Designing a minibinder against a bacterial nucleotidyl transferase domain protein

A phenylalanine, the second of an adjacent pair, stands out among the charged side chains of this site. The target is a bacterial polymerase nucleotidyl transferase domain-containing protein, and the binder is a 68-residue minibinder. Every structure and outcome here reflects a computed view of the interface, not a laboratory measurement.

Target sequence: MIELDTIQEFNRRVVQMYKPQKVILFGSYATGTPSAESDVDILVILPFQGKSVAKSAEILNQIDPRFPIDLLVRTPEQVQDRLDKGDFFIQEIMHKGKVLYEAPHA

Starting binder: GNKIRWKFILSELIVDAKEKLKARGPEGEKKIKQLDKLYKEIDEMIDNGKDSKSIETAMDKIKEVVKQ

A model of the two together, with the target as the first chain:
Amino acid sequence: MIELDTIQEFNRRVVQMYKPQKVILFGSYATGTPSAESDVDILVILPFQGKSVAKSAEILNQIDPRFPIDLLVRTPEQVQDRLDKGDFFIQEIMHKGKVLYEAPHA
Amino acid sequence: GNKIRWKFILSELIVDAKEKLKARGPEGEKKIKQLDKLYKEIDEMIDNGKDSKSIETAMDKIKEVVKQ
């Protein structure tokens, strides 16, 4: 089981290095039912160019978390586009996920 | 994990199917409601830990709705 403090340390480092708009914990760790084999599922919303999988790999390389993590990275425009298209997966993350960080409005 | 991967695949299939059905206008709207029911059913199968073959078979129904 991964402790919440460990997840929050990862969140803090993402926020410091990348200044995201939002960081959301989802999946079993957000619902309180993780197993020993569960990955920590995190969505980071921030502006970037290029492919989402490449940005995710970049963040994991920079922070190098020492726990099993599924990191999804999306631009705000990508999130809105999927919501507009009725994407239930992203919808559930946004509605049932635990917001670890949200940027103040500029 | 494995459940999140299945839910991502399901979401991609449903959105792609809905986009194709929306292009058909009102005739497609009835089938979009069928897709919403399939999504809910398959999402529950994933949450309940059904085997991969069962989930794949259920996802094939999404393609069938579009082809009709």

That phenylalanine, target F89, initially meets I4, K7, F8 and S11 on the binder's first helix, while target F88 meets D36 and Y39 on the second. All mutations are in the binder, and each candidate is built from and compared with the incumbent, the best design so far.

1. Is predicted binding impaired by G1S, F8L and K31L? Binder G1, in the terminal loop, hydrogen-bonds through its backbone to target D39 and D70, F8 rests on target F89, and second-helix K31 has no steady partner. Not at all; it is greatly enhanced, and this candidate becomes the incumbent. S1 gives up target D39 but bonds to D70 through both backbone and side chain. L8 keeps target F89, S11 leaves it, and I4 gains target D70 and L72. The added hydroxyl and smaller leucine may seat the helix better, though no mutation can be credited alone.

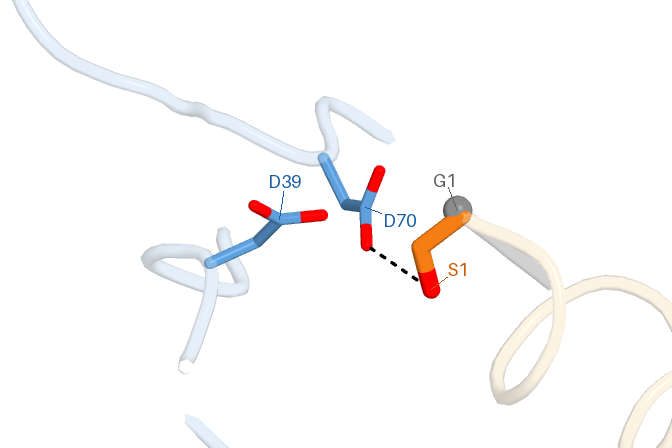
G1S near target D39 and D70, with the old binder laid onto the new pose, the old residue gray, the new orange and target residues blue. Only one of the repeated predictions is pictured each time, with dashes for its possible hydrogen bonds; the text goes by what most predictions agree on, which may be fewer bonds.

2. True or false: with E19D, which shortens a first-helix glutamate that grazes target K85, predicted binding weakens? False; it is about as good, and the incumbent stays. D19 has no steady contact, suggesting that the glancing one adds little.

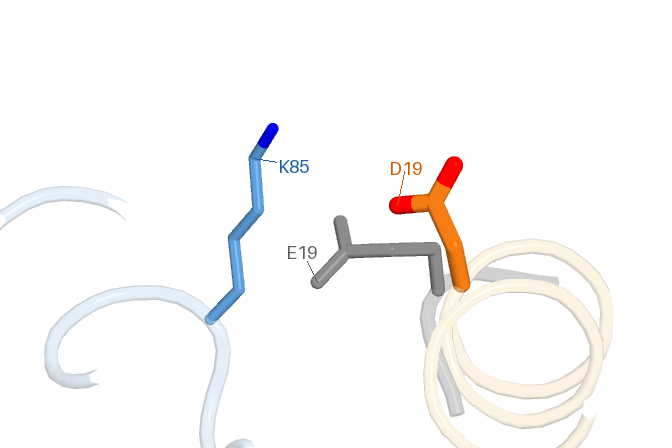
E19D beside target K85.

3. What's the likely effect of V15I, E29D and K37A? First-helix V15 lies against target R82, K85 and D87, while the other two, on the second helix, have no steady partners. Likely no real change, so none is kept. I15 retains target K85 and D87 but loses R82; a slightly larger branched side chain seems tolerable.

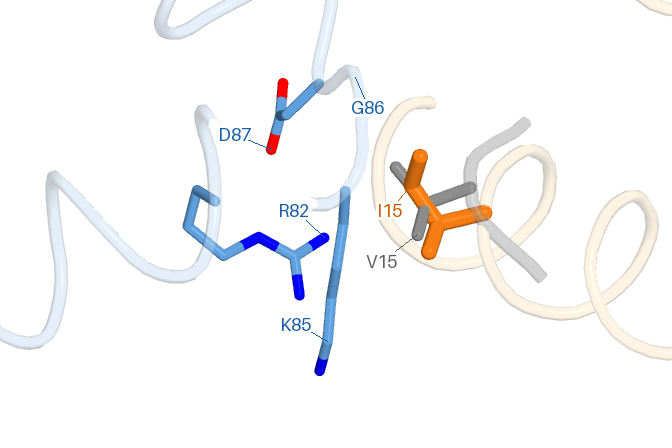
V15I with target R82, K85, G86 and D87.

4. Would a candidate with I4V, R5P and K40P outcompete the incumbent? Binder I4 nestles among target F26, D41, D70, L72 and F89, whereas R5 and K40 make no lasting contact. No, it is predicted to lose. V4 keeps only target D70 and L72, and each helix now carries a proline, which lacks the amide hydrogen needed for helical bonding. Lost packing or backbone strain could be responsible.

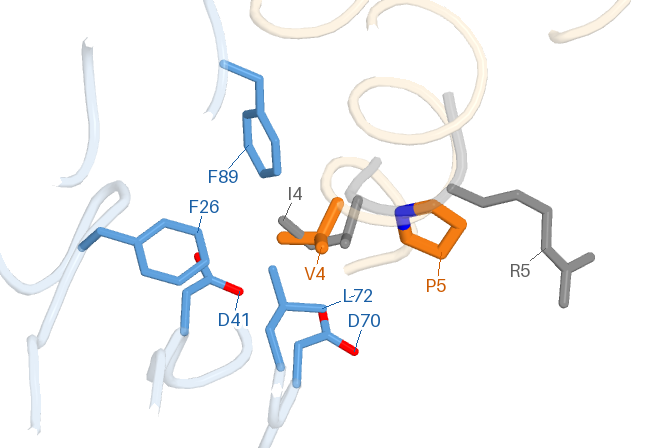
I4V and R5P with target F26, D41, D70, L72 and F89.

5. Is modelled binding impaired by E12D, which shortens the first-helix glutamate salt-bridged to target R82? No, it is enhanced, and this candidate becomes the incumbent. D12 keeps the bridge, and binder S11 gains a hydrogen bond to the same arginine. The shorter acid plausibly holds it within the serine's reach.

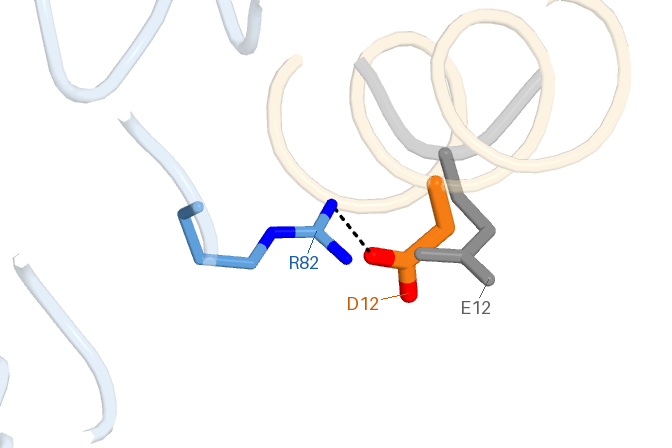
E12D beside target R82.

6. True or false: A17S, D43N and K50A leave the binder with lower predicted affinity? Second-helix D43 sits near the like-charged target E92; first-helix A17 and loop residue K50 have no steady partners. False; it is about level, and the incumbent remains. Neutral N43 just brushes target E92, so any repulsion it relieves is probably minor.

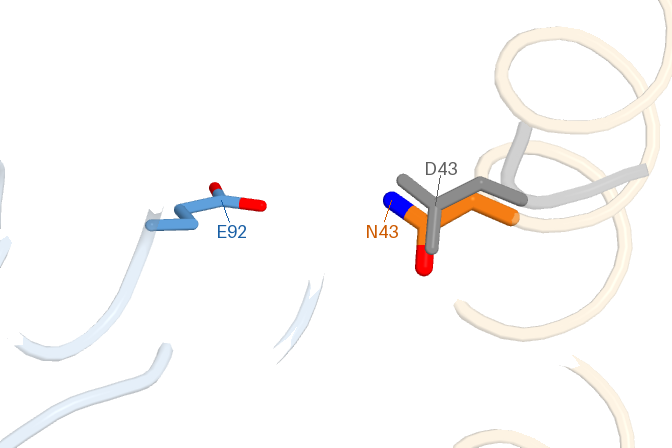
D43N beside target E92.

7. What's the likely effect of S11H, V15R and E19Y, all on the first helix? S11 hydrogen-bonds to target R82 and D87, V15 lies against target R82, K85 and D87, and E19 leans on target K85. Likely a large loss in binding, and the candidate is dropped. It cannot be placed reliably on the target. Histidine may crowd the serine's spot, or arginine may repel the target's basic residues, but the causes cannot be separated.

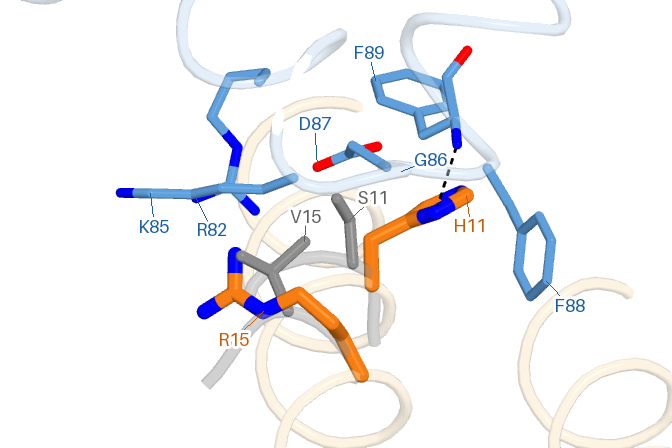
V15R and S11H with target R82, K85, G86, D87, F88 and F89.

8. Would D36H, replacing a second-helix aspartate that rests on target F88, outcompete the incumbent? Plausibly not; they look evenly matched in prediction, so D36 stays. H36 still meets that ring, as binder I14 now does, while S11 gains target F89 and I4 loses target D41. Offering the phenylalanine another ring apparently brings no net benefit.

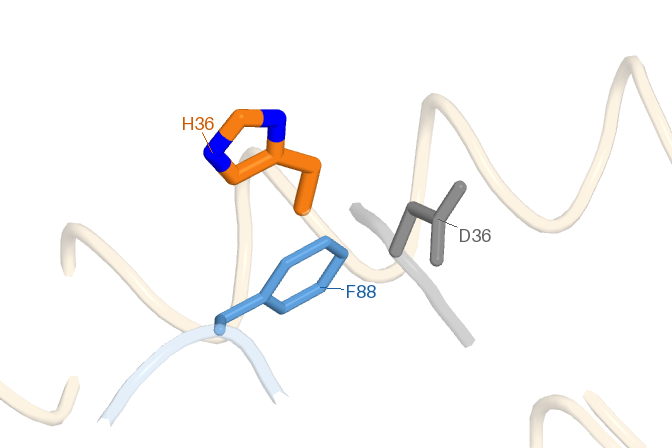
D36H beside target F88.

9. Is predicted binding impaired by R5P alone, at a first-helix position with no steady target contact? Yes, severely, and the incumbent stands. P5 has no partner either, but S1 loses its hydrogen bonding to target D70 and I4 loses target F26, although S11 gains target F89. Proline probably distorts the start of the helix and displaces its neighbors, which may also explain candidate 4.

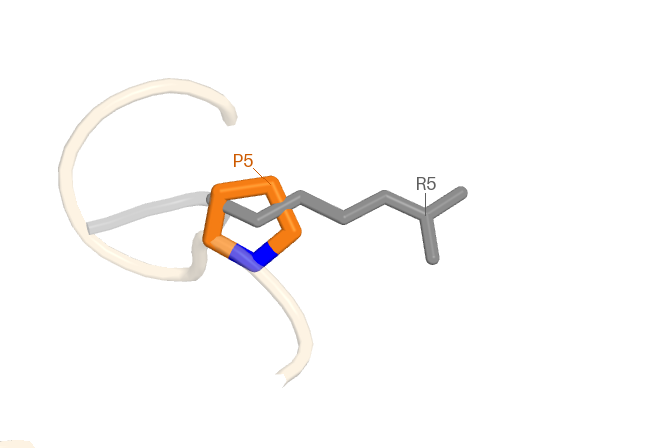
R5P, with no target residue close enough to be drawn.

10. True or false: S11A, removing the first-helix hydroxyl that bonds to target R82 and D87, weakens computed binding? False; it holds about level, and the incumbent is unchanged. A11 only skims target R82, D87 and F89. The serine's hydrogen bonds therefore seem dispensable, which casts doubt on them as the reason for the gain from E12D.

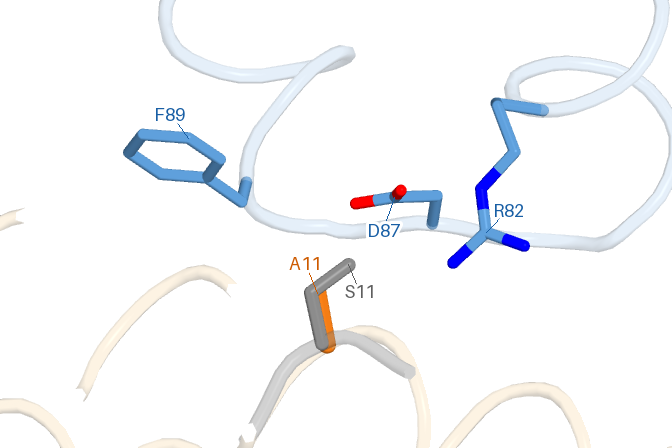
S11A with target R82, D87 and F89.

11. What's the likely effect of S11L, K18I and D36G? S11 bonds to target R82 and D87, first-helix K18 bonds to the backbone of target G86, and D36 rests on target F88. Likely a steep loss in binding, so none is kept. No trustworthy bound arrangement emerges. Bulk at binder position 11 is again a suspect, though isoleucine cannot make lysine's hydrogen bond and glycine may loosen the second helix.

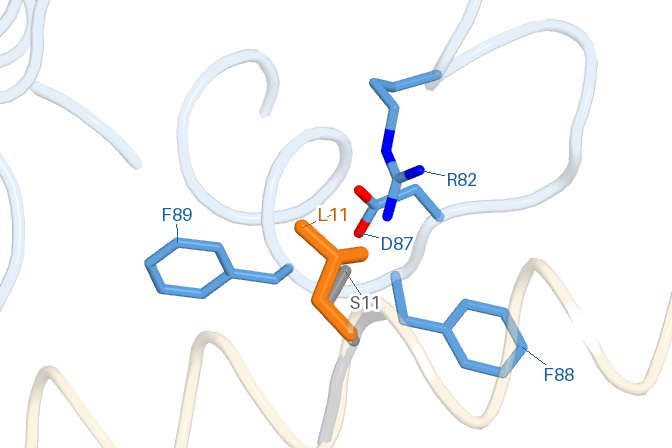
S11L, laid onto the earlier design's pose, with target R82, D87, F88 and F89.

12. Would I4V alone, trimming the first-helix side chain that touches target F26, D41, D70, L72 and F89, outcompete the incumbent? Plausibly not; the two are predicted to be evenly matched, and I4 stays. V4 retains target F26, D70 and L72, while binder S11 and K18 lose their hydrogen bonds. The remaining packing seems sufficient, pointing to proline as the trouble in candidate 4.

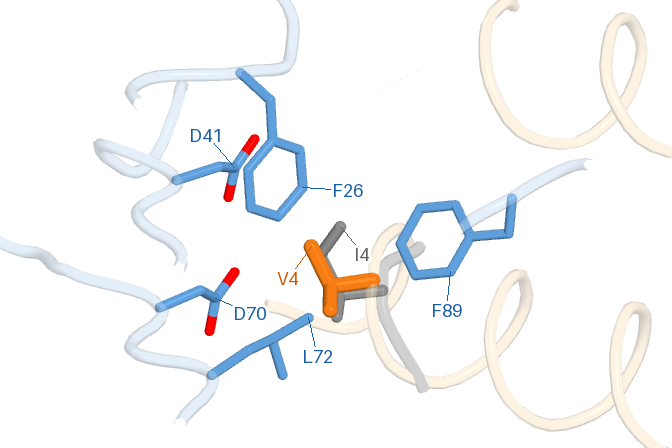
I4V with target F26, D41, D70, L72 and F89.

13. Is expected binding impaired by I9K, K18R and D36Y? First-helix I9 has no steady partner, K18 bonds to the backbone of target G86, and D36 meets target F88. No, it is preserved, though the incumbent keeps its place. R18 rests on target G86 without the bond, Y36 and I14 touch target F88, and K40 forms a salt bridge with target E92. S11 gains target F89 as I4 loses target D41. These exchanges may cancel out or simply matter little.

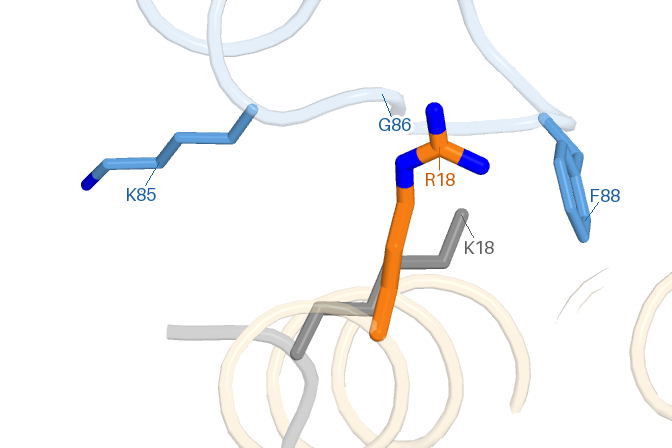
K18R with target K85, G86 and F88.

14. True or false: with S1D, L8Y and D36G, modelled binding falls below the incumbent's? Loop residue S1 bonds to target D70, while L8 and D36 lie against target F89 and F88 respectively. True, and by a wide margin. D1 makes backbone bonds to target D39 and D70 but brings its negative charge close to the latter. Y8 keeps target F89, reaches L72 and R74, and hydrogen-bonds to that arginine. G36 hardly reaches target F88, though binder I14 and K18 now touch it. Repulsion, tyrosine's bulk or glycine's flexibility could each outweigh the added contacts.

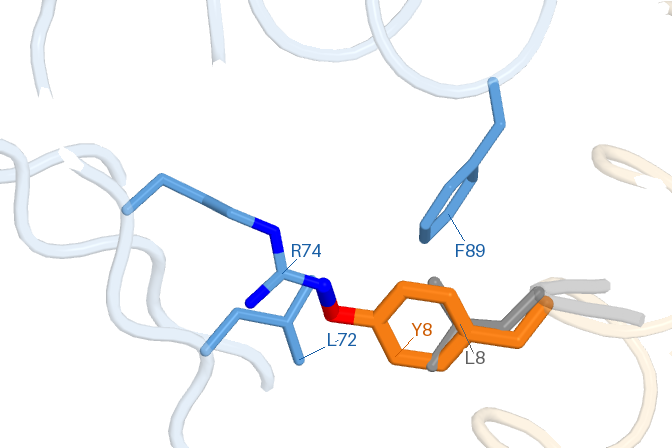
L8Y with target L72, R74 and F89.

15. What's the likely effect of S11W, K22H and Y39W? S11 bonds to target R82 and D87, first-helix K22 grazes target D84 and K85, and second-helix Y39 lies on target F88. Likely a large loss in binding, leaving the incumbent in place. The binder's placement becomes uncertain, as with every larger residue tried at position 11. Crowding there is a reasonable inference, although each case includes other mutations.

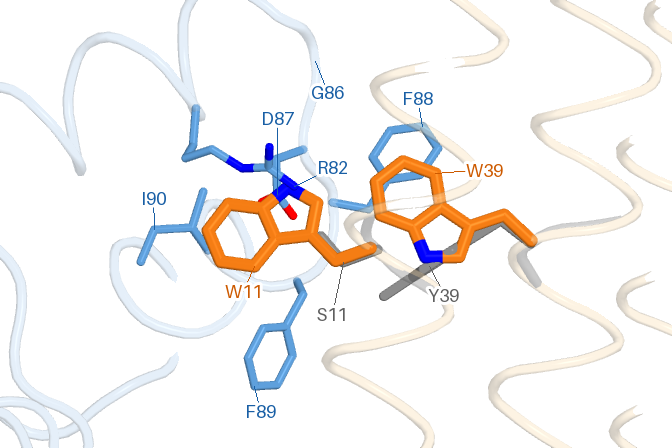
S11W and Y39W, laid onto the earlier design's pose, with target R82, G86, D87, F88, F89 and I90.

16. Would D36S, putting a small neutral residue in place of the second-helix acid against target F88, outcompete the incumbent? Plausibly not; predicted binding is much the same, and the mutation is not kept. S36 still touches that ring, joined by binder I14 and K18, and S11 gains target F89. With histidine and tyrosine also tolerated, this position seems undemanding.

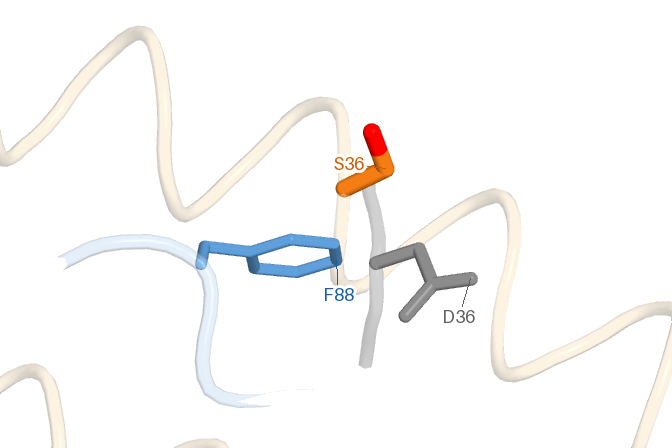
D36S beside target F88.

The best design overall is candidate 5, which carries G1S, F8L, E12D and K31L and is predicted to bind far better than the starting binder.

Final binder: SNKIRWKLILSDLIVDAKEKLKARGPEGEKLIKQLDKLYKEIDEMIDNGKDSKSIETAMDKIKEVVKQ

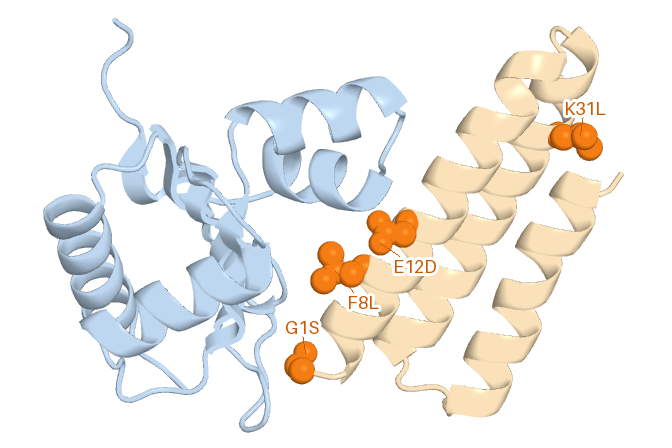
The whole final complex, with the target pale blue, the binder pale orange and the side chains that differ from the start as orange spheres.

What does this target want from a binder? The predictions favor an interface carried mainly by the binder's terminal loop and first helix: serine at position 1 bonding to target D70, isoleucine or valine at 4 against target F26 and L72, and leucine at 8 joining K7 on target F89. The support for S1 and L8 comes only as a package with K31L. The clearest single preference is aspartate over glutamate at 12, facing target R82. A small residue, serine or alanine, suits position 11, and valine or isoleucine suits 15. On the second helix, Y39 and a tolerant position 36 cover target F88.

Above all, the predictions argue against proline early in the first helix, even where it touches nothing on the target. Less certainly, because these mutations come only in groups, they disfavor bulk at 11, an acid at 1, an aromatic ring at 8, arginine at 15 and glycine at 36.